# A nanobody against an AraC/XylS-type helix-turn-helix domain

A histidine on one of the target's helices stood at the center of the modelled site, where two loops of the starting nanobody met. The target was an HTH araC/xylS-type domain-containing protein from Alphaproteobacteria. Every structure and every verdict on binding here came from prediction, and none was measured.

Target sequence: MRRVLAYIEEHLADDIAVADLANVACLSIFHFTRAFAATMGVPPHRYVSQRRLENAKAMIAAGRASLSEIALDCQFSSQSSFTRAFRRAVGMTPAEYRETLR

Starting nanobody: QVQLQESGGGLVQPGGSLRLSCAASGFTSRIHAVGWFRQAPGKEREFVAASFPASGITNYADSVKGRFTISTDNAKNTVYLQMNSLNSGDTAVYYCAAITTLIDFVDEPDDYSYWGQGTQVTVSS

The predicted pose of the binder on its target:
């Protein structure tokens, strides 16, 4: 599991598929998904999404990138997708979050 | 680089059943989720059901729970939608769609990057 977590951190801004993670673990996708959830308490896709949203919070705090640039850097298909995921996880939109840091 | 092709639509009487198929090709190992959406004339595209091929987890719209079943045959890269107890409210064009990004919620059409051409389902008395 350590190699998988390191791979995720190194590739948060890159395209990741569950198949890539299973390959790093040398497991089938089915066995990897079950083993990851048993060890980490969440499915692999949720873990990756959570890590990307934490990265997004840091990028908002840094103030150097637009929300659309942050969405793409964190591998969301659009700013709309990013806003929905961020609101569900953080409880407010990315724009609202940015206002709290002023 | 994912292509989706729906089949199995047609005309059916109320109370009848149909099974839709969605055959995926291209870079199918990149698929995170496959969803079914439908659009009736003059209405917005609405979520019907979705599955995560890696885990087998499924989600259903409340309007179809207990009547529709989504399933997968990973060896054939095909997702099925078994539709039972059909009524006139189920008349629509049904679309298969895929997400390749690792997102958590799959009920929003704007999150789907790949779409099939659609297959017509008509329920008439």
């Amino acid at each position: 599991m350590r190699r998988v977590l390191a791979y995720i951190e190194e590739h948060l801004a890159d395209d990741i598929a569950v198949a890539d993670l299973a390959n790093v673990a040398c497991l089938s996708i089915f066995h990897f998904t079950r083993a990851f959830a048993a060890t980490m308490g969440v499915p692999p896709h949720r873990y990756v999404s959570q890590r990307r949203l934490e990265n997004a919070k840091a990028m908002i705090a840094a103030g150097r990138a637009s929300l659309s640039e942050i969405a793409l850097d964190c591998q969301f298909s659009s700013q709309s997708s990013f806003t929905r995921a961020f609101r569900r996880a953080v409880g407010m939109t990315p724009a609202e979050y940015r206002e709290t840091l002023r | 680089q994912v292509q989706l092709q729906e089949s199995g639509g047609g005309l059916v009487q109320p109370g009848g059943s149909l099974r839709l198929s969605c055959a995926a090709s291209g870079f199918t190992s990149r698929i995170h989720a496959v969803g079914w959406f439908r659009q009736a004339p003059g209405k917005e595209r609405e979520f019907v059901a979705a599955s995560f091929p890696a885990s087998g987890i499924t989600n259903y719209a409340d309007s179809v729970k207990g009547r529709f079943t989504i399933s997968t045959d990973n060896a054939k890269n095909t997702v099925y939608l078994q539709m039972n107890s059909l009524n006139s409210g189920d008349t629509a064009v049904y679309y298969c769609a895929a997400i390749t990004t690792l997102i958590d919620f799959v009920d929003e059409p704007d999150d789907y990057s790949y779409w099939g051409q659609g297959t017509q389902v008509t329920v008439s008395s």

Residues are numbered sequentially along each chain, without an antibody numbering scheme. The central histidine, target His45, was met by the binder's His32 from CDR1 and by Leu102 and Asp104 from CDR3. To one side, binder Arg30 formed salt bridges with target Asp15 and Asp20. Elsewhere the charges were reversed, with the binder's Asp104, Asp107 and Asp111 pairing with target Arg46, Arg88 and Arg84, respectively. Each mutant was made from the best design so far and compared with it.

## Along CDR3

The first mutant combined Ile103→Tyr and Glu108→Asp in CDR3 and was expected to reduce affinity sharply. Binder Ile103 had only grazed target His45, while Glu108 had rested against target Arg84. The mutant could not be placed reliably, so its contacts were unknown. Tyrosine adds bulk and aspartate shortens an acid's reach, and either could have disturbed the loop.

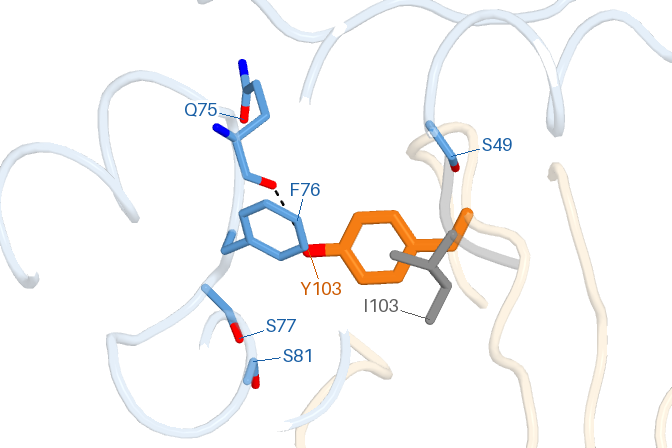
Ile103→Tyr is shown with the old side chain in gray, the new one in orange, and target Ser49, Gln75, Phe76, Ser77 and Ser81 in blue. Here and below, any dashes link polar atoms that lie close in one sampled model; the text counts only contacts that most of the models share.

Tyr112→Phe, near the end of CDR3, was expected to enhance affinity and was carried forward. The tyrosine had made no consistent contact, and the phenylalanine merely brushed target Ser77. Elsewhere, binder Thr101 now lay against target Gln75 and hydrogen-bonded to its backbone, and Ile103 settled on target Phe76, although Asp107 lost its salt bridge to target Arg88. Removing the hydroxyl may have helped indirectly, by changing how the loop sat.

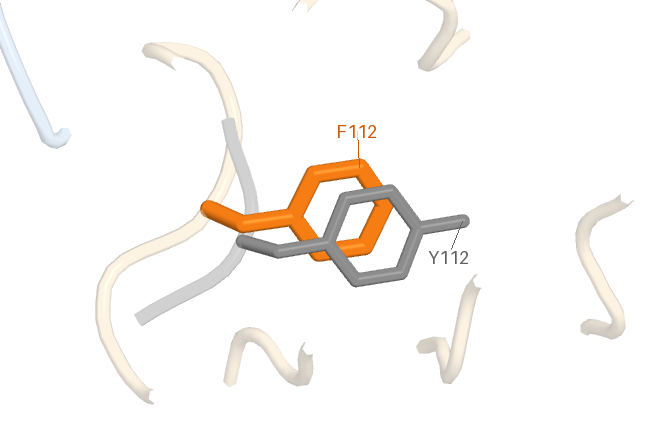
Tyr112→Phe is shown with no target residue close enough to be drawn.

Together, Asp110→Glu and Ser113→Leu in CDR3 were expected to reduce affinity greatly. Binder Asp110 had formed a salt bridge with target Arg84 and backbone hydrogen bonds with target Ser77 and Ser78, while binder Ser113 had just reached Ser77. No dependable pose emerged afterward. A longer acid or a greasy leucine might have fitted this polar patch poorly, but their effects could not be separated.

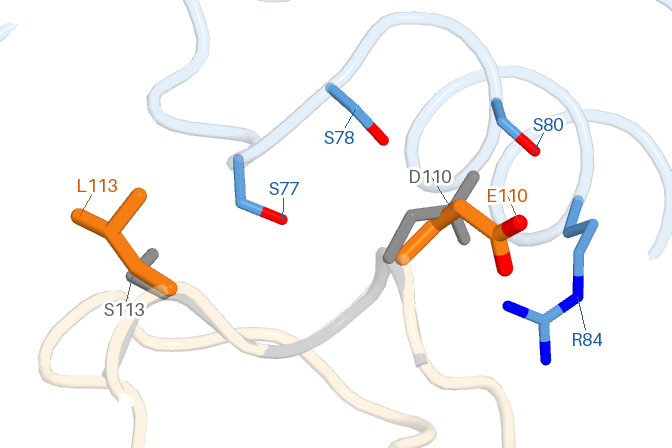
Asp110→Glu and Ser113→Leu appear beside target Ser77, Ser78, Ser80 and Arg84.

On its own, Phe112→Asn was expected to reduce affinity steeply. Although the binder's phenylalanine had scarcely met target Ser77, replacing it left the complex without a convincing arrangement. Since both tyrosine and phenylalanine had supported a pose, an aromatic ring here probably braced CDR3 in a way that a small amide could not.

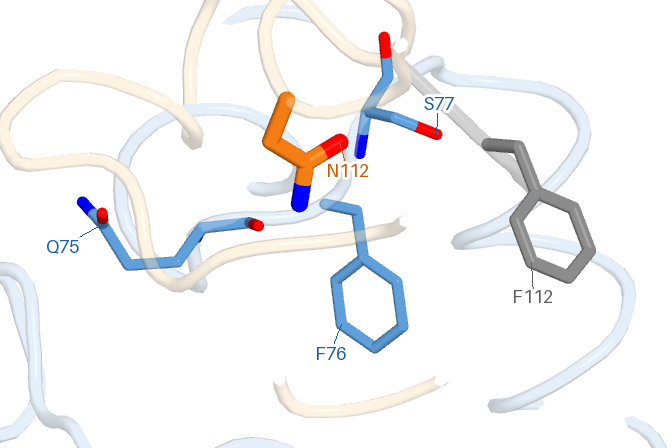
Phe112→Asn is laid onto the earlier design's pose, near target Gln75, Phe76 and Ser77.

## The target's His45 and Arg84 patches

His32→Tyr in CDR1, paired with Glu108→Trp in CDR3, was expected to reduce affinity by a wide margin. The original side chains had leaned on target His45 and Arg84, respectively, and the mutant had no trustworthy placement. Both replacements were larger, and tryptophan also removed a negative charge beside an arginine, so crowding and poorer charge matching were both plausible.

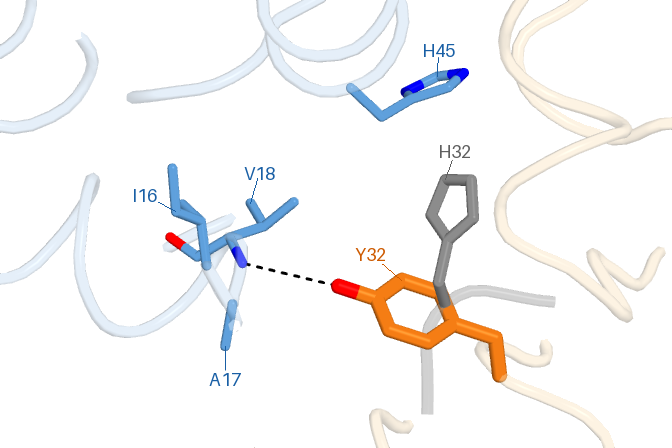
His32→Tyr is drawn with target Ile16, Ala17, Val18 and His45.

The CDR3 mutations Leu102→Tyr and Asp111→Tyr were expected to reduce affinity severely. Binder Leu102 had nestled among target Ile16, Val18, His45 and Val48, a largely hydrophobic surface suited to leucine. Binder Asp111 had hydrogen-bonded to target Ser81, made a backbone hydrogen bond with Ser77 and paired with Arg84. With the tyrosines in place, the pose became uncertain, perhaps because a large neutral ring could substitute for neither a compact hydrophobe nor an acid.

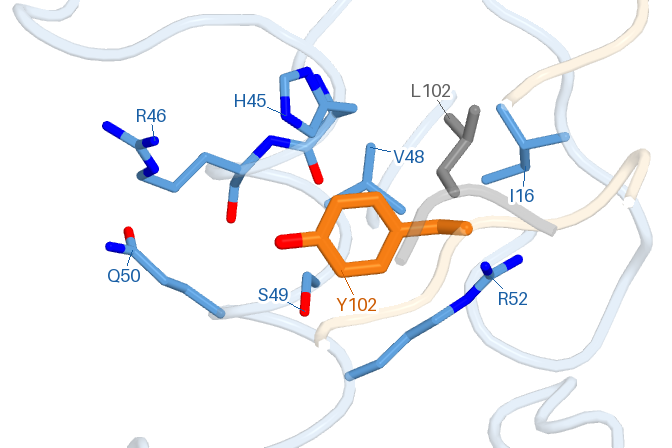
Leu102→Tyr is laid onto the earlier design's pose, among target residues including Ile16, His45, Val48 and Ser49.

Asp110→Asn, made with the reversion Phe112→Tyr, was expected to reduce affinity substantially. Neither new residue held a steady contact, so position 110 gave up its links to target Ser77, Ser78 and Arg84. The nanobody shifted: its Asp104 paired with target Arg88, its Thr101 moved from target Gln75 to Asp15, and its Arg30 lost the bridge to Asp15. Neutralizing the acid may have released this end of CDR3, though the mutant also undid an earlier gain.

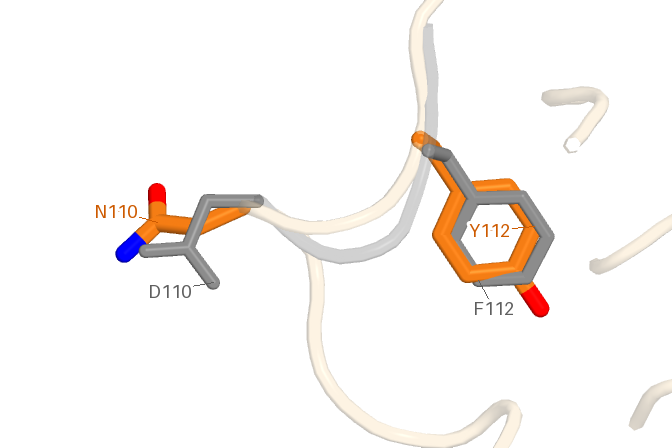
Asp110→Asn and Phe112→Tyr are shown with the old binder laid onto the new pose and no target residue near enough to draw.

A mutant carrying His32→Gln in CDR1 and Ala54→Tyr in CDR2 was expected to reduce affinity. Binder position 32 moved from target His45 to Ala17, and position 54 from target Val18 to Ile29 and Phe30. Binder Phe52 came to rest on His45, but Asp104 lost its hydrogen bond to that histidine. Binder Thr101 also lost its hydrogen bond to target Gln75, and Leu102 left target Val18. The new packing seemed to come at the expense of CDR3.

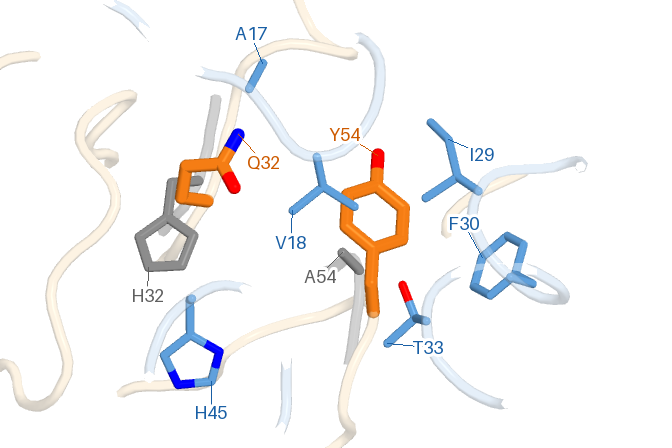
Ala54→Tyr and His32→Gln appear with target Ala17, Val18, Ile29, Phe30, Thr33 and His45.

Phe105→Tyr and Asp110→Glu, both in CDR3, were jointly expected to reduce affinity. Binder Tyr105 lay against target Arg88, as the phenylalanine had. Glu110 kept the backbone hydrogen bond with target Ser77 but lost the links to Ser78 and Arg84, and binder Asp111 lost its backbone bond with Ser77. These losses suggested that length mattered at position 110 as well as charge, although the glutamate was never tested alone.

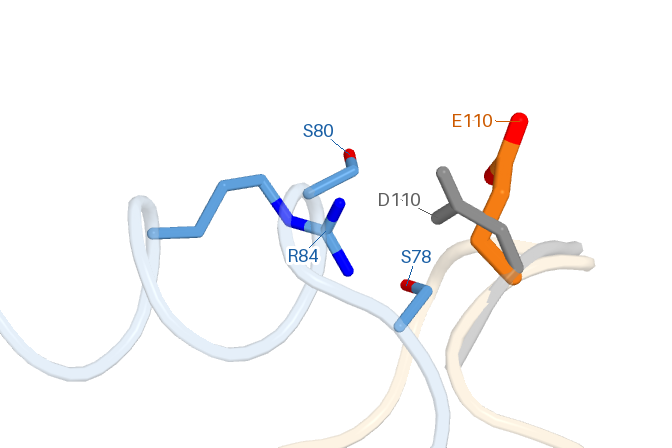
Asp110→Glu is shown beside target Ser78, Ser80 and Arg84.

## CDR2 and the rim of the site

His32→Asn in CDR1 and Phe52→Tyr in CDR2 were together expected to enhance affinity, and both entered the best design so far. Binder Asn32 retained only a glancing contact with target His45, while Tyr52 pressed against it, where Phe52 had made no stable contact. Binder Asp104 also packed closer to that histidine and Ile57 reached target Pro43, though Asp111 lost its backbone bond with target Ser77. The smaller residue at 32 may have made room for the tyrosine, but the credit belonged to the pair.

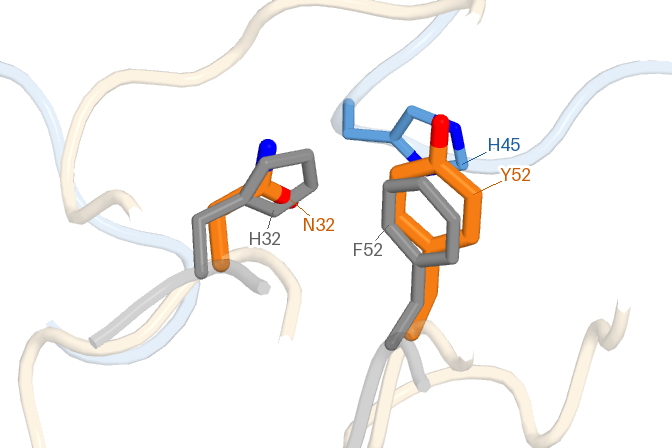
His32→Asn and Phe52→Tyr are drawn with target His45.

Within CDR2, Tyr52→His plus Ile57→Tyr was expected to reduce affinity drastically. The binder's Tyr52 had covered target His45 and its Ile57 had touched target Pro43, but the mutant gave no reliable complex to inspect. Shrinking one side chain while enlarging the other may have spoiled the fit to this surface.

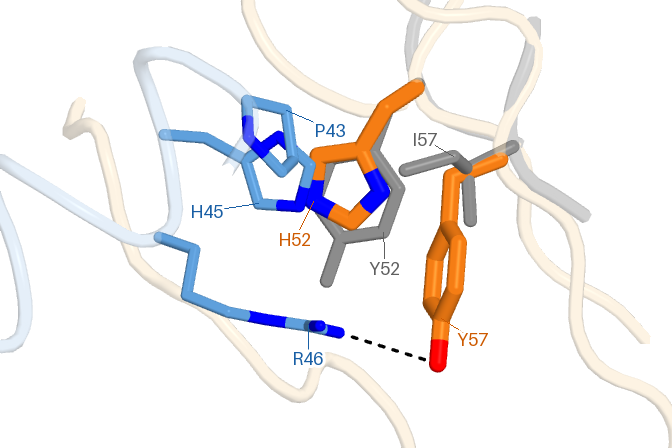
Ile57→Tyr and Tyr52→His appear near target Pro43, His45 and Arg46.

Ser29→Asn in CDR1 with Asp107→Asn in CDR3 was expected to enhance affinity, and both mutations were kept. Binder Asn29 skimmed target Ala19, as the serine had, and also brushed target Ile29. Binder Asp107 had by then regained its salt bridge to target Arg88, whereas Asn107 made no lasting contact. Meanwhile, binder Asp111 recovered its backbone bond with target Ser77. These contacts did not clearly explain the gain, but the intermittent salt bridge appeared dispensable.

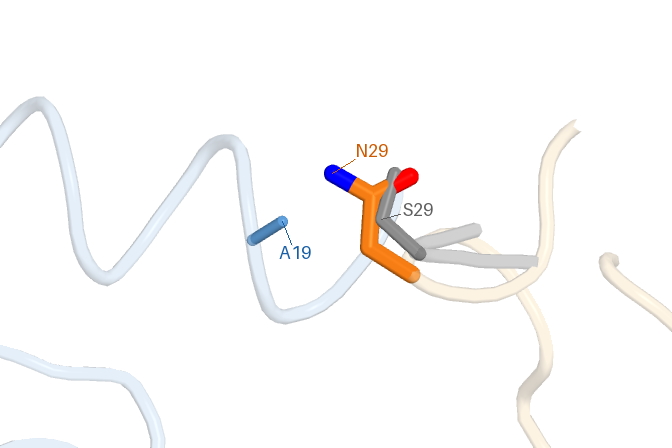
Ser29→Asn is shown next to target Ala19.

The single CDR2 mutation Tyr52→Asn was expected to reduce affinity greatly. It removed the binder ring that had rested on target His45, and no credible pose remained. Asparagine can form hydrogen bonds but offers much less reach and flat surface, which suggested that this position needed aromatic bulk.

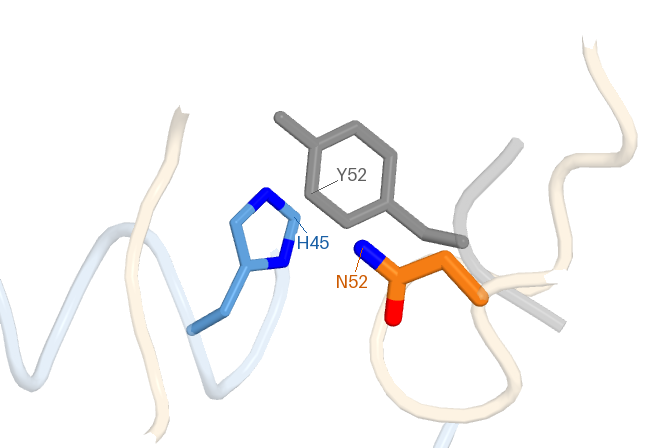
Tyr52→Asn is drawn beside target His45.

Combining Tyr52→Asn with Ser55→Asp, also in CDR2, was expected to reduce affinity sharply. Binder Ser55 had made only faint contact with target Thr33, Pro43 and His45, and the mutant again could not be positioned with confidence. Losing the ring at 52 had been enough to cause that alone, so the aspartate could be said only to have offered no rescue.

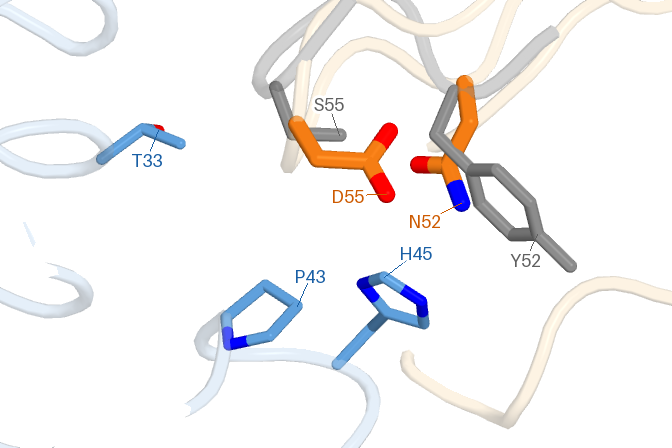
Ser55→Asp and Tyr52→Asn appear with target Thr33, Pro43 and His45.

## Where CDR2 and CDR3 meet the target's helices

Asp111→Leu in CDR3 was expected to reduce affinity by a large amount. The aspartate's hydrogen bonds with target Ser77 and Ser81 and its salt bridge to Arg84 gave way to leucine packing against target Phe76. Binder Leu102 and Asp104 gained backbone hydrogen bonds with target Arg52 and Ser49, while binder Thr101 and Asp110 lost their bonds with target Gln75 and Ser78. The new contacts apparently could not replace a carboxylate held between a serine and an arginine.

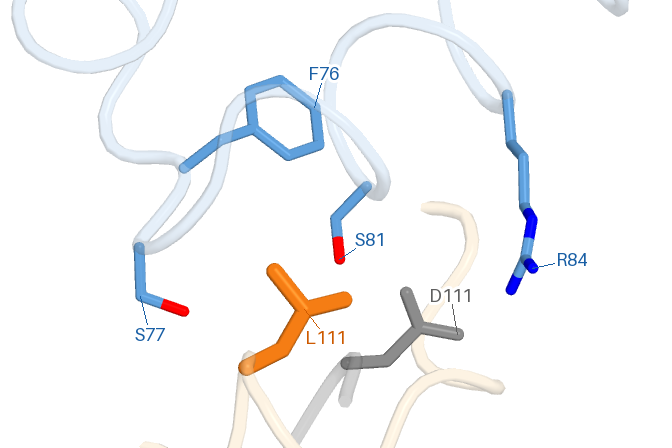
Asp111→Leu is shown among target Phe76, Ser77, Ser81 and Arg84.

With Tyr52→Trp in CDR2 and Phe105→Lys in CDR3, the next mutant was expected to reduce affinity. Binder Trp52 stayed against target His45 and added a hydrogen bond to it, and Lys105 still lay along target Arg88, but Leu102 lost touch with target Val18. The larger ring may have displaced nearby packing, or the lysine may have been repelled by the arginine. An extra hydrogen bond did not guarantee a better prediction.

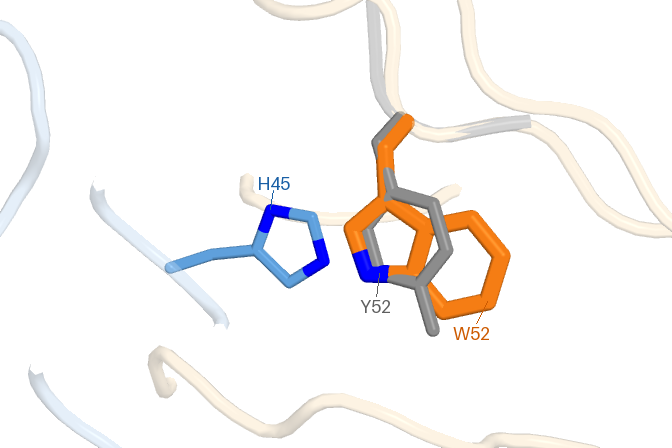
Tyr52→Trp is drawn with target His45.

Asp104→Met, alone in CDR3, was expected to reduce affinity severely. The binder's aspartate had fitted against target His45 and Arg46, hydrogen-bonding to the first and forming a salt bridge with the second. The methionine mutant yielded no dependable pose. Because methionine can pack but has no charge and hydrogen-bonds poorly, the polar interactions were probably what mattered.

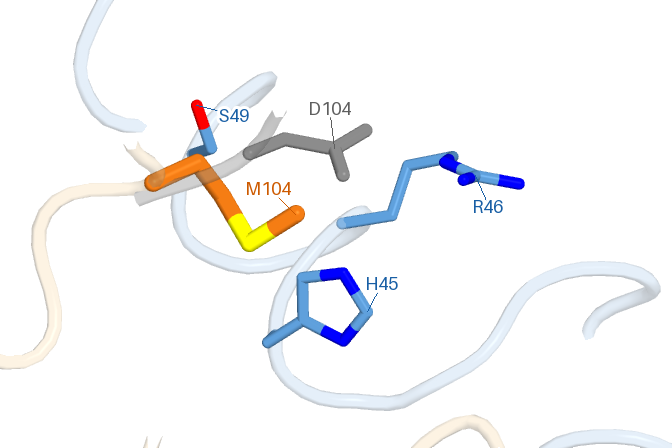
Asp104→Met is laid onto the earlier design's pose, beside target His45, Arg46 and Ser49.

The CDR3 pair Leu102→Thr and Phe105→Ile was expected to reduce affinity steeply. Binder Leu102 had sat among target Ile16, Ala17, Val18, His45 and Val48, and Phe105 had lain on target Arg88. The mutant's placement was too uncertain to read. Threonine is smaller and more polar than leucine, and isoleucine lacks a flat face to offer an arginine, so either could have been responsible.

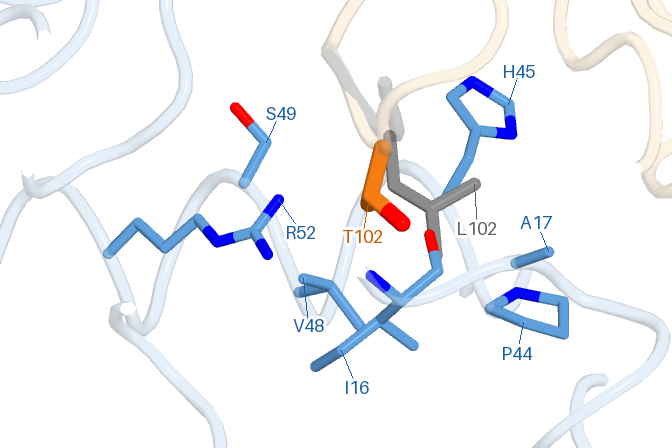
Leu102→Thr is laid onto the earlier design's pose, among target residues including Ile16, Ala17, His45 and Val48.

## The whole interface

The best design overall carried Ser29→Asn, His32→Asn, Phe52→Tyr, Asp107→Asn and Tyr112→Phe. Together these mutations were expected to enhance affinity greatly over the starting nanobody, and the interface was predicted with confidence.

Final nanobody: QVQLQESGGGLVQPGGSLRLSCAASGFTNRINAVGWFRQAPGKEREFVAASYPASGITNYADSVKGRFTISTDNAKNTVYLQMNSLNSGDTAVYYCAAITTLIDFVNEPDDFSYWGQGTQVTVSS

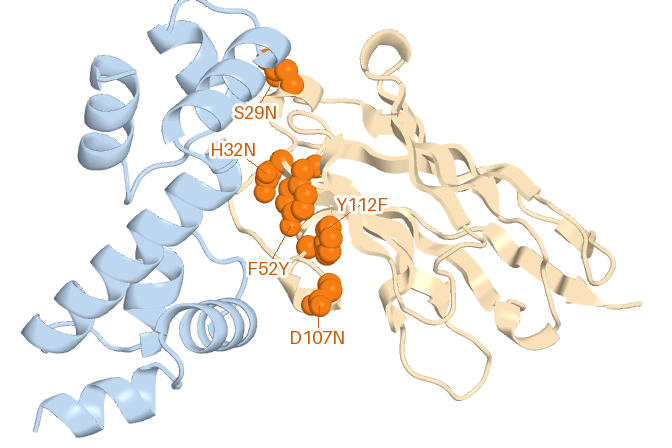
The final complex is shown with the target in pale blue, the binder in pale orange, and the side chains that differ from the start as orange spheres.

The predictions favored a binder that surrounded target His45 with a leucine at 102 on the hydrophobic patch, an aspartate at 104 reaching target Arg46, and a tyrosine at 52 accompanied by asparagine at 32. They also favored short acids at binder positions 110 and 111, facing target Arg84 and the nearby serines, with phenylalanine at 112 as a likely support for the loop. Binder Arg30, Ile57, Thr101, Ile103, Phe105 and Glu108 completed the interface, though none was varied alone.

The clearest things to avoid were hydrophobic replacements for binder Asp104 or Asp111 and a small amide in place of the ring at 52 or 112. Less certainly, because the evidence came from paired mutations, the predictions also disfavored extra bulk at binder positions 32, 54, 57, 102, 103 and 108, and a positive charge facing target Arg88.